The target is a BrnT family toxin from Alphaproteobacteria.

Target sequence: MGETDDFEWDDDKDAANRAKHGLPLRLGEFIFDGRLRLEPSFPRMVSGEPRYVAMADLAGRVILCVYVWRGRRGRLISVRRAHRSERRVFAQAIEGS

Starting nanobody, numbered sequentially along the chain: QVQLVESGGGLVQAGGSLRLSCAASGSVSKIRSMGWYRQAPGKQRELVAVIYGGTIKIYADSVEGRSTISSDNAKNTVYLQLSSLKPEDTAVYYCNARLKAGYRIGGFEDYWGQGTQVTVSS

Predicted complex (target, then binder):
């Protein structure tokens, strides 16, 4: 179990995320330091648990994070680069705000 | 508040190497990431490399394989090693530090150094 003050993650999922996407789950923590992020109006329900999505520009790359709440901590589920369609949605959200 | 002092720029021949240094002082405990950006004349400032939490490194595609960002946390200093330099790497290189502002998600402040010139001659 990886852990910081505000976030946590499963070590096996972190290894899987690194293998699949080339990024550590902990990178998702830094999305929330960003000035702008995009969330859907309603979280997606997966097995009765709401899952949230956030996107932010990290050093010129739009990074997408899936997370759930565990009390006051966010549990990081996946972290990856946003796809082209997601980058377009993110860019439009930045312009509107 | 953070002050950033860059060093290591200069004139170098193509194929050469340089190491840039950036020392941070002030409220360094609030630093979440440090990195290097560059700006060539007539172009927008672009990422070179950034290190998050002292460990997670992201590089621009144009310098991947030719650059290494590292940190010395005891000295609050980050380094950018550039190798196999090309004339197109000529730019002013700026150090950046991003600090968490406030206690809530989404707060940050960016601090920038004065820049150091890197000139690569052919």

All structures and effects on binding here are computed, and none has been checked by experiment.

## Trial 1

The starting design, the first template, receives Arg32Lys, Tyr52Phe and Gly107Ser. Binder Arg32 (CDR1) forms salt bridges with target Glu29 and Asp33 and rests on Phe30. Binder Tyr52 (CDR2) lies against target Leu27, Phe30 and Leu58 and hydrogen-bonds to the Ala59 backbone, while binder Gly107 (CDR3) grazes target Phe32 and Asp33.

The set likely makes a looser binder than the template. No reliable pose emerges. Losing the tyrosine hydroxyl may matter, but the mutations cannot be separated.

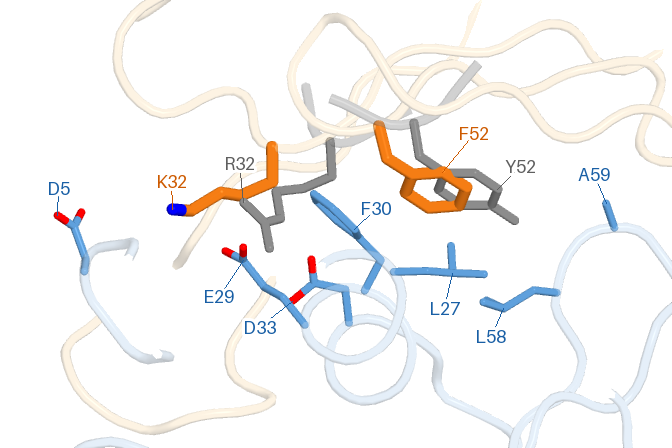
Arg32Lys and Tyr52Phe near target Glu29, Phe30, Asp33 and Ala59, with old side chains gray, new ones orange and target residues blue. Throughout, dashed lines are the polar contacts of just the one model drawn; the text follows the consensus of the predictions, so the two can differ.

## Trial 2

Ser33Ile changes a CDR1 residue with no lasting target contact. It appears detrimental to predicted binding. The variant's placement is uncertain, leaving the cause unexplained.

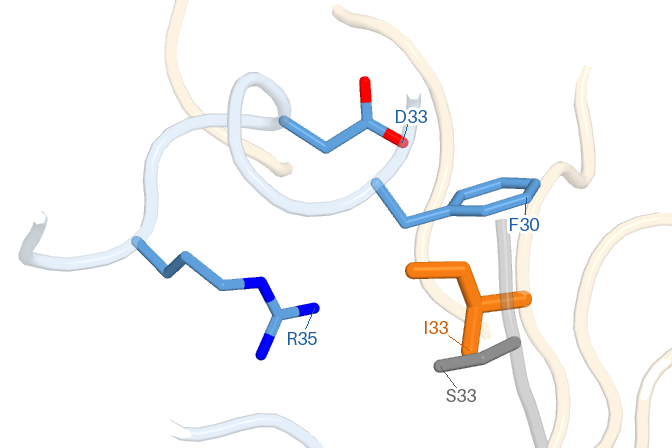
Ser33Ile near target Phe30, Asp33 and Arg35.

## Trial 3

Tyr52Asn alone replaces the binder ring lying on target Leu27, Phe30 and Leu58. The variant's predicted binding underperforms the template, and no dependable pose results. Asparagine is probably too small and polar to cover this hydrophobic patch.

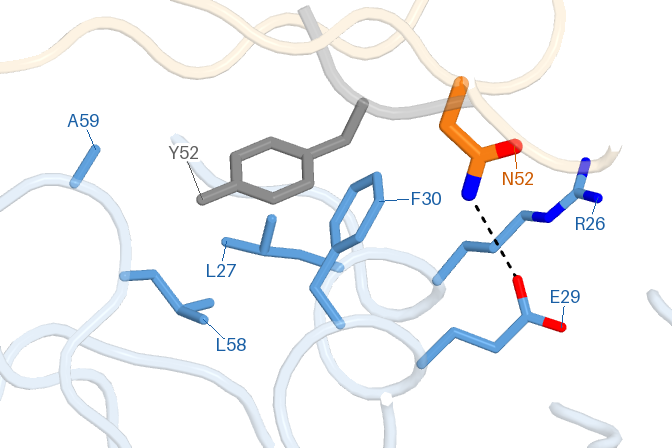
Tyr52Asn near target Leu27, Phe30, Leu58 and Ala59.

## Trial 4

Arg32Lys is paired with Gly53Ala. Binder Arg32 bridges target Glu29 and Asp33, and binder Gly53 (CDR2) skims target Arg26 and Phe30.

Predicted affinity: worsened. The pose is unresolved. Even a methyl group may crowd position 53, though the lysine could also contribute.

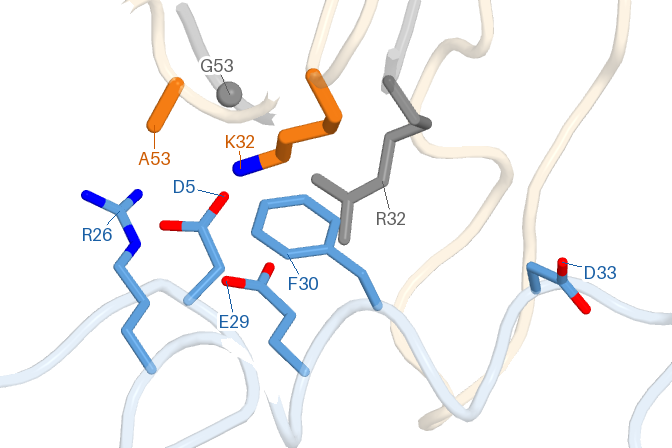
Arg32Lys and Gly53Ala near target Arg26, Glu29, Phe30 and Asp33.

## Trial 5

Arg32Leu, Gly53Glu and Ile56Val enter together. Binder Arg32 and Gly53 sit as before, and Ile56 (CDR2) nestles against target Pro24, Arg26 and Leu27.

The variant's engagement with the target likely fades sharply, and it cannot be placed reliably. Lost salt bridges, crowding at 53 and reduced hydrophobic contact at 56 are all plausible causes.

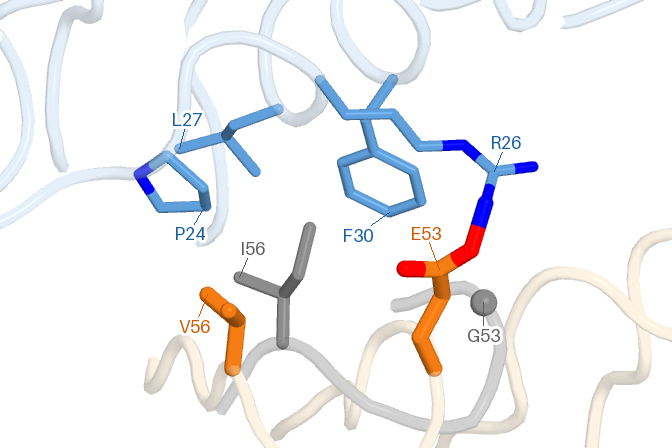
Ile56Val and Gly53Glu near target Pro24, Arg26, Leu27 and Phe30.

## Trial 6

Next come Ile58Met and Phe108Tyr. Binder Ile58 (CDR2) touches target Leu27 and Arg61, and binder Phe108 (CDR3) covers target Asp33, Gly34 and Arg35.

Predicted standing against the template: the pair outperforms it and is carried forward. Met58 keeps both contacts and adds target Ile63, whereas Tyr108 retains only Gly34. Methionine's longer, flexible chain may fit this surface better, but neither mutation is tested alone.

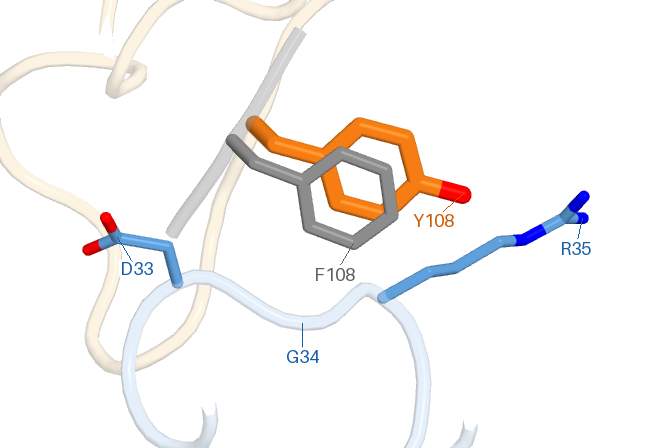
Phe108Tyr near target Asp33, Gly34 and Arg35.

## Trial 7

This trial combines Tyr52Asp, Ile56Leu and Tyr108Trp. Binder Tyr52 and Ile56 flank target Leu27, and binder Tyr108 rests on target Gly34.

The set likely makes a much looser binder than the template. No trustworthy pose is found. A charge on the hydrophobic patch is a reasonable suspect, consistent with Tyr52Asn, although the other mutations may share the blame.

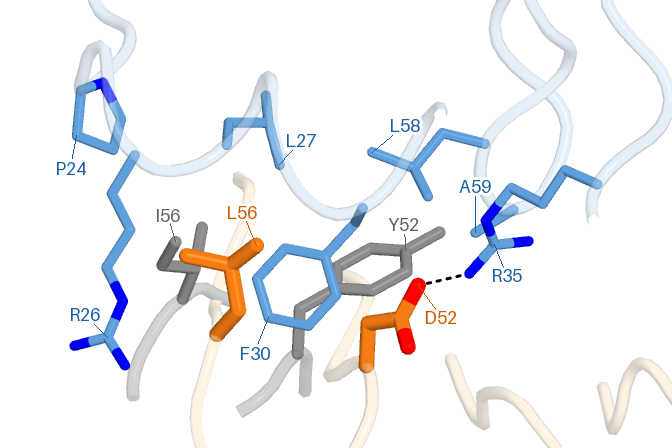
Tyr52Asp and Ile56Leu near target Pro24, Leu27, Phe30 and Leu58.

## Trial 8

The mutations are Arg32Val, Gly106Glu and Gly107Tyr. Binder Arg32 pairs with target Glu29 and Asp33. In CDR3, Gly106 brushes target residues 32 to 35 and Arg37, and Gly107 brushes Asp33.

The set appears strongly detrimental to predicted binding, and the pose is uncertain. Valine cannot form salt bridges, and replacing both glycines may restrict the loop's shape.

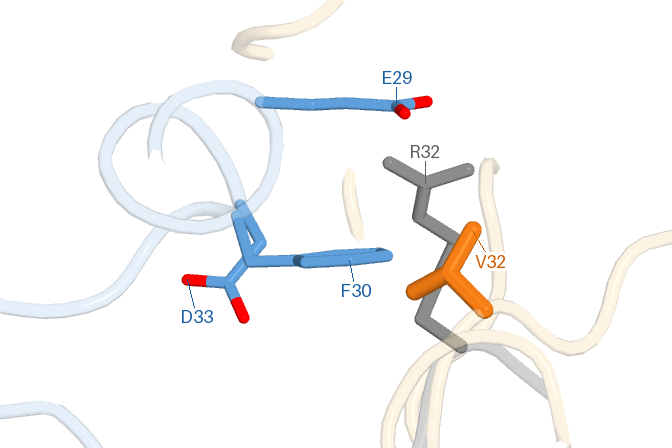
Arg32Val near target Glu29, Phe30 and Asp33.

## Trial 9

Tyr52Arg, Gly53Arg and Tyr108Gly alter binder residues that respectively cover the hydrophobic patch, skim target Arg26 and Phe30, and touch target Gly34.

The variant's predicted binding falls far below the template's, with no credible pose. Two arginines near target Arg26 could bring repulsion and crowding, and two aromatic rings are lost at once.

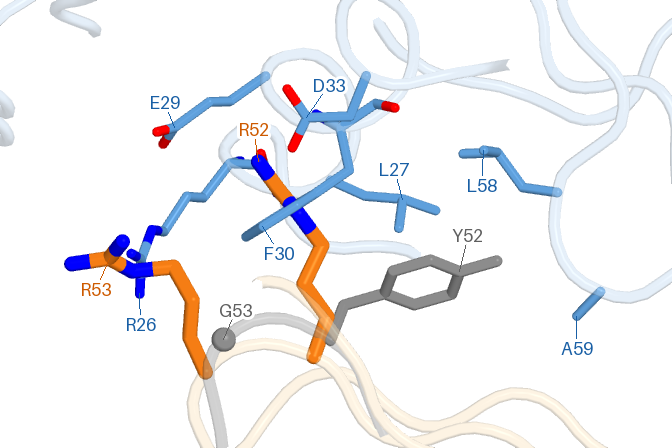
Tyr52Arg and Gly53Arg, laid onto the earlier design's pose, near target Arg26, Leu27 and Phe30.

## Trial 10

Arg32Lys is joined by Lys57Pro and Gly106Asp. Binder Arg32 bridges target Glu29 and Asp33, Lys57 (CDR2) has no stable contact, and Gly106 lies lightly against the target near Phe32 and Arg37.

Predicted affinity: improved, making this the template. Asp106 rests against target Phe32 and forms a salt bridge with Arg37. Lys32 keeps Phe30 and Asp33 but loses Glu29, and Pro57 stays off the target. Elsewhere, binder Gly53 gains a backbone hydrogen bond to target Arg26, binder Arg98 meets target Asp33, and binder Lys100 pairs with target Asp6. Binder Val50 leaves target Ala59. The new charge pair at 106 is a plausible contributor, though it is not isolated here.

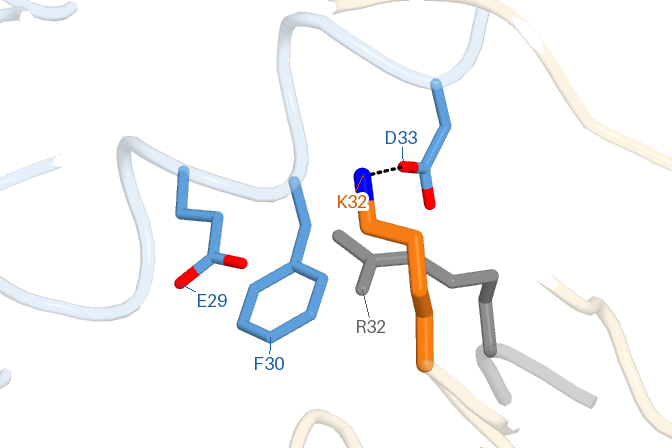
Arg32Lys near target Glu29, Phe30 and Asp33.

## Trial 11

Gly53Met adds a side chain where the binder backbone hydrogen-bonds to target Arg26. Engagement with the target likely fades markedly.

Met53 only grazes target Arg26 and Phe30, the hydrogen bond disappears, and binder Ile56 loses Arg26. Glycine probably permits a close approach that side chains hinder, which fits the earlier variants carrying alanine, glutamate or arginine here.

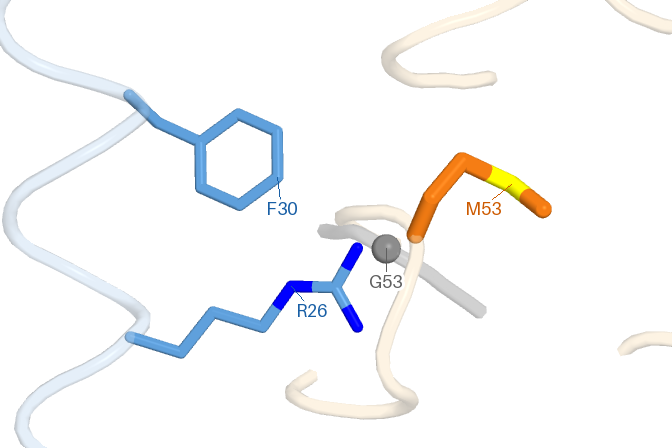
Gly53Met near target Arg26 and Phe30.

## Trial 12

Ser33Ile returns on the current template, where binder Ser33 still lacks a lasting contact. Predicted standing against the template: it outperforms it and is kept.

Ile33 settles onto target Phe30 as binder Lys32 leaves that ring. Binder Met58 also gains target Ala59, and binder Arg98 forms a salt bridge with target Asp33. Hydrophobic contact with Phe30 probably helps. Since the same mutation fared worse in trial 2, its value seems to depend on the mutations adopted in between.

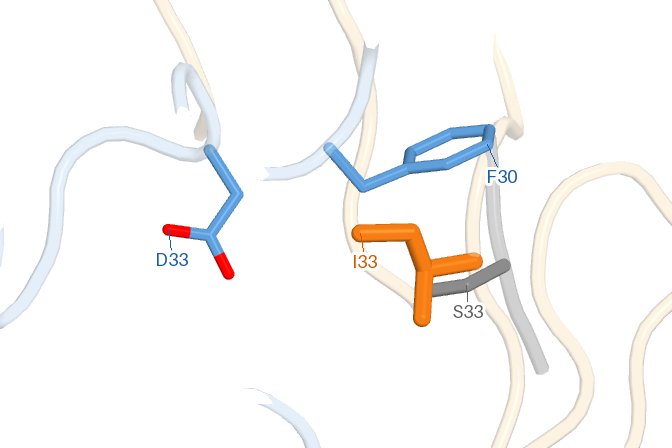
Ser33Ile near target Phe30 and Asp33.

## Trial 13

Tyr59Lys changes a CDR2 residue whose backbone hydrogen-bonds to target Arg61. It likely makes the binder neither tighter nor looser, and the template keeps tyrosine. Lys59 makes the same bond, which presumably depends little on the side chain.

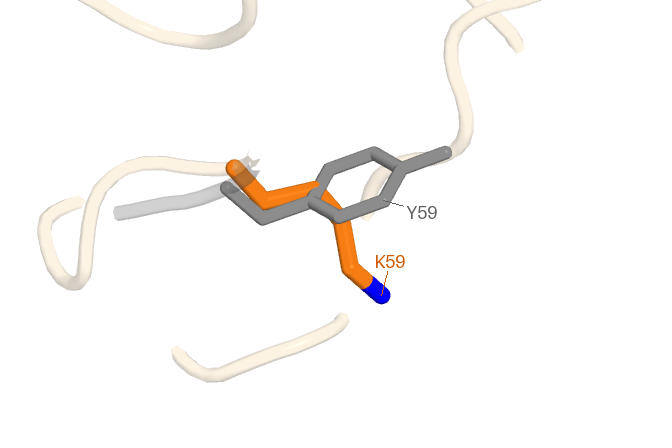
Tyr59Lys, with no target residue close enough to draw.

## Trial 14

Ala101Thr alters a CDR3 residue with no persistent target contact. It appears beneficial to predicted binding and joins the template. Thr101 also stays off the target, so the contacts do not explain the gain.

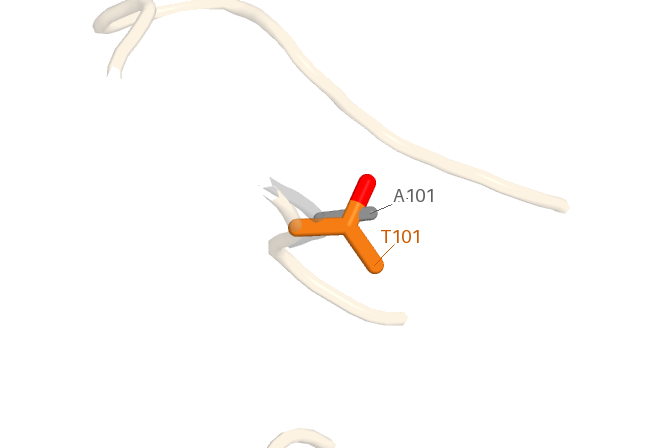
Ala101Thr, with no target residue close enough to draw.

## Trial 15

Asp106Thr replaces the binder carboxylate that pairs with target Arg37 and lies against Phe32. The variant's predicted binding underperforms the template by a wide margin.

Thr106 loses the salt bridge and only brushes Phe32. Binder Arg104 gains target Trp69 and Arg72, but binder Tyr37, Met58 and Ile105 lose target Arg35, Leu58 and Asp6, respectively. The charge pair probably helps position CDR3, supporting its suspected role in trial 10.

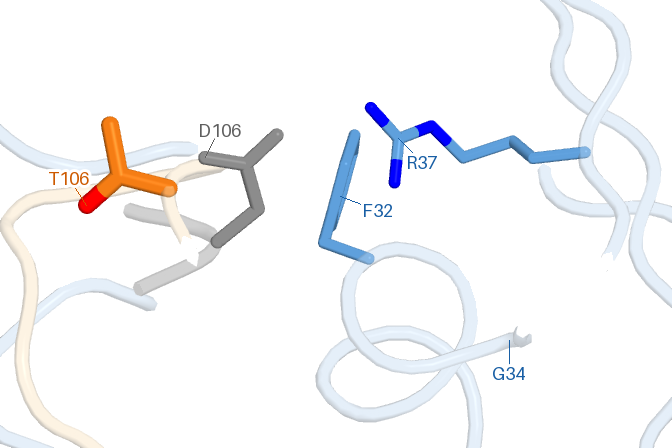
Asp106Thr near target Phe32, Gly34 and Arg37.

## Trial 16

Arg98Ser shortens a CDR3 residue that holds target Asp33 through a salt bridge and a hydrogen bond to its backbone, while lying against the like-charged target Arg35.

Predicted affinity: greatly worsened, so the template stands. Ser98 hydrogen-bonds to target Arg35 but loses Asp33. Binder Tyr37 also loses target Arg35, and binder Asp106 loses target Phe32. Holding Asp33 apparently outweighs any repulsion between the arginines.

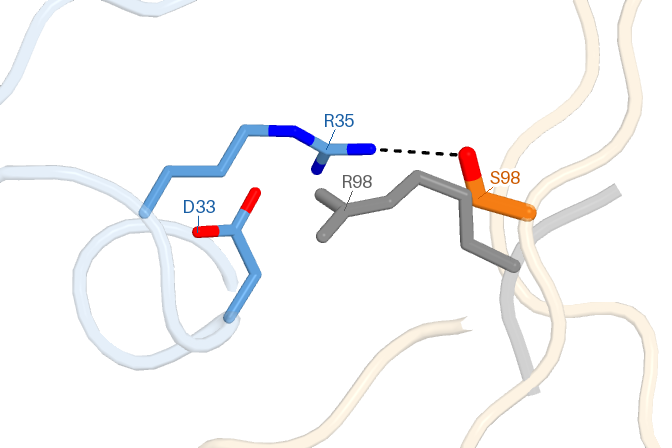
Arg98Ser near target Asp33 and Arg35.

## The final design

The best design comes from trial 14 and carries Arg32Lys, Ser33Ile, Lys57Pro, Ile58Met, Ala101Thr, Gly106Asp and Phe108Tyr. It is predicted to bind far better than the start, with a confidently modeled interface.

Final sequence: QVQLVESGGGLVQAGGSLRLSCAASGSVSKIKIMGWYRQAPGKQRELVAVIYGGTIPMYADSVEGRSTISSDNAKNTVYLQLSSLKPEDTAVYYCNARLKTGYRIDGYEDYWGQGTQVTVSS

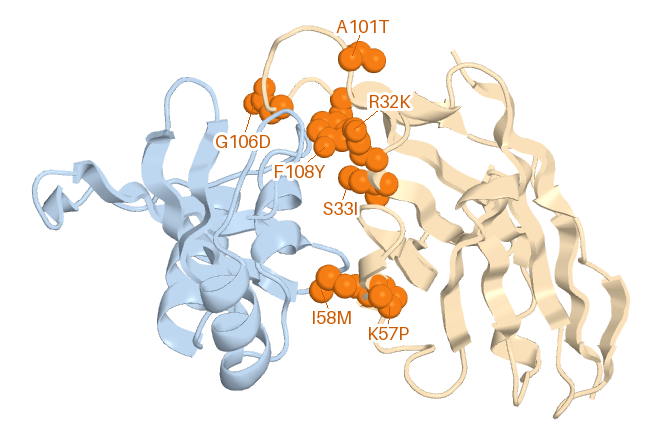
The final complex, with the target pale blue, the binder pale orange and side chains that differ from the start as orange spheres.

## What this target wants

The predictions favor hydrophobic cover over target Leu27, Phe30, Leu58 and Ala59, supplied by binder Tyr52, Ile56, Met58 and, in the later background, Ile33. They also favor glycine at binder position 53, whose backbone bonds to target Arg26.

Around this patch, they favor complementary charges, most clearly binder Arg98 against target Asp33 and binder Asp106 against target Arg37. The final model also pairs binder Lys100 with target Asp6, binder Asp110 with target Arg35, and binder Asp61 and Glu64 with target Arg61, though these go untested. Binder position 59 contributes through its backbone and tolerates lysine.

The predictions argue against small polar or charged replacements for binder Tyr52, a side chain at 53, and removing the charge at 98 or 106.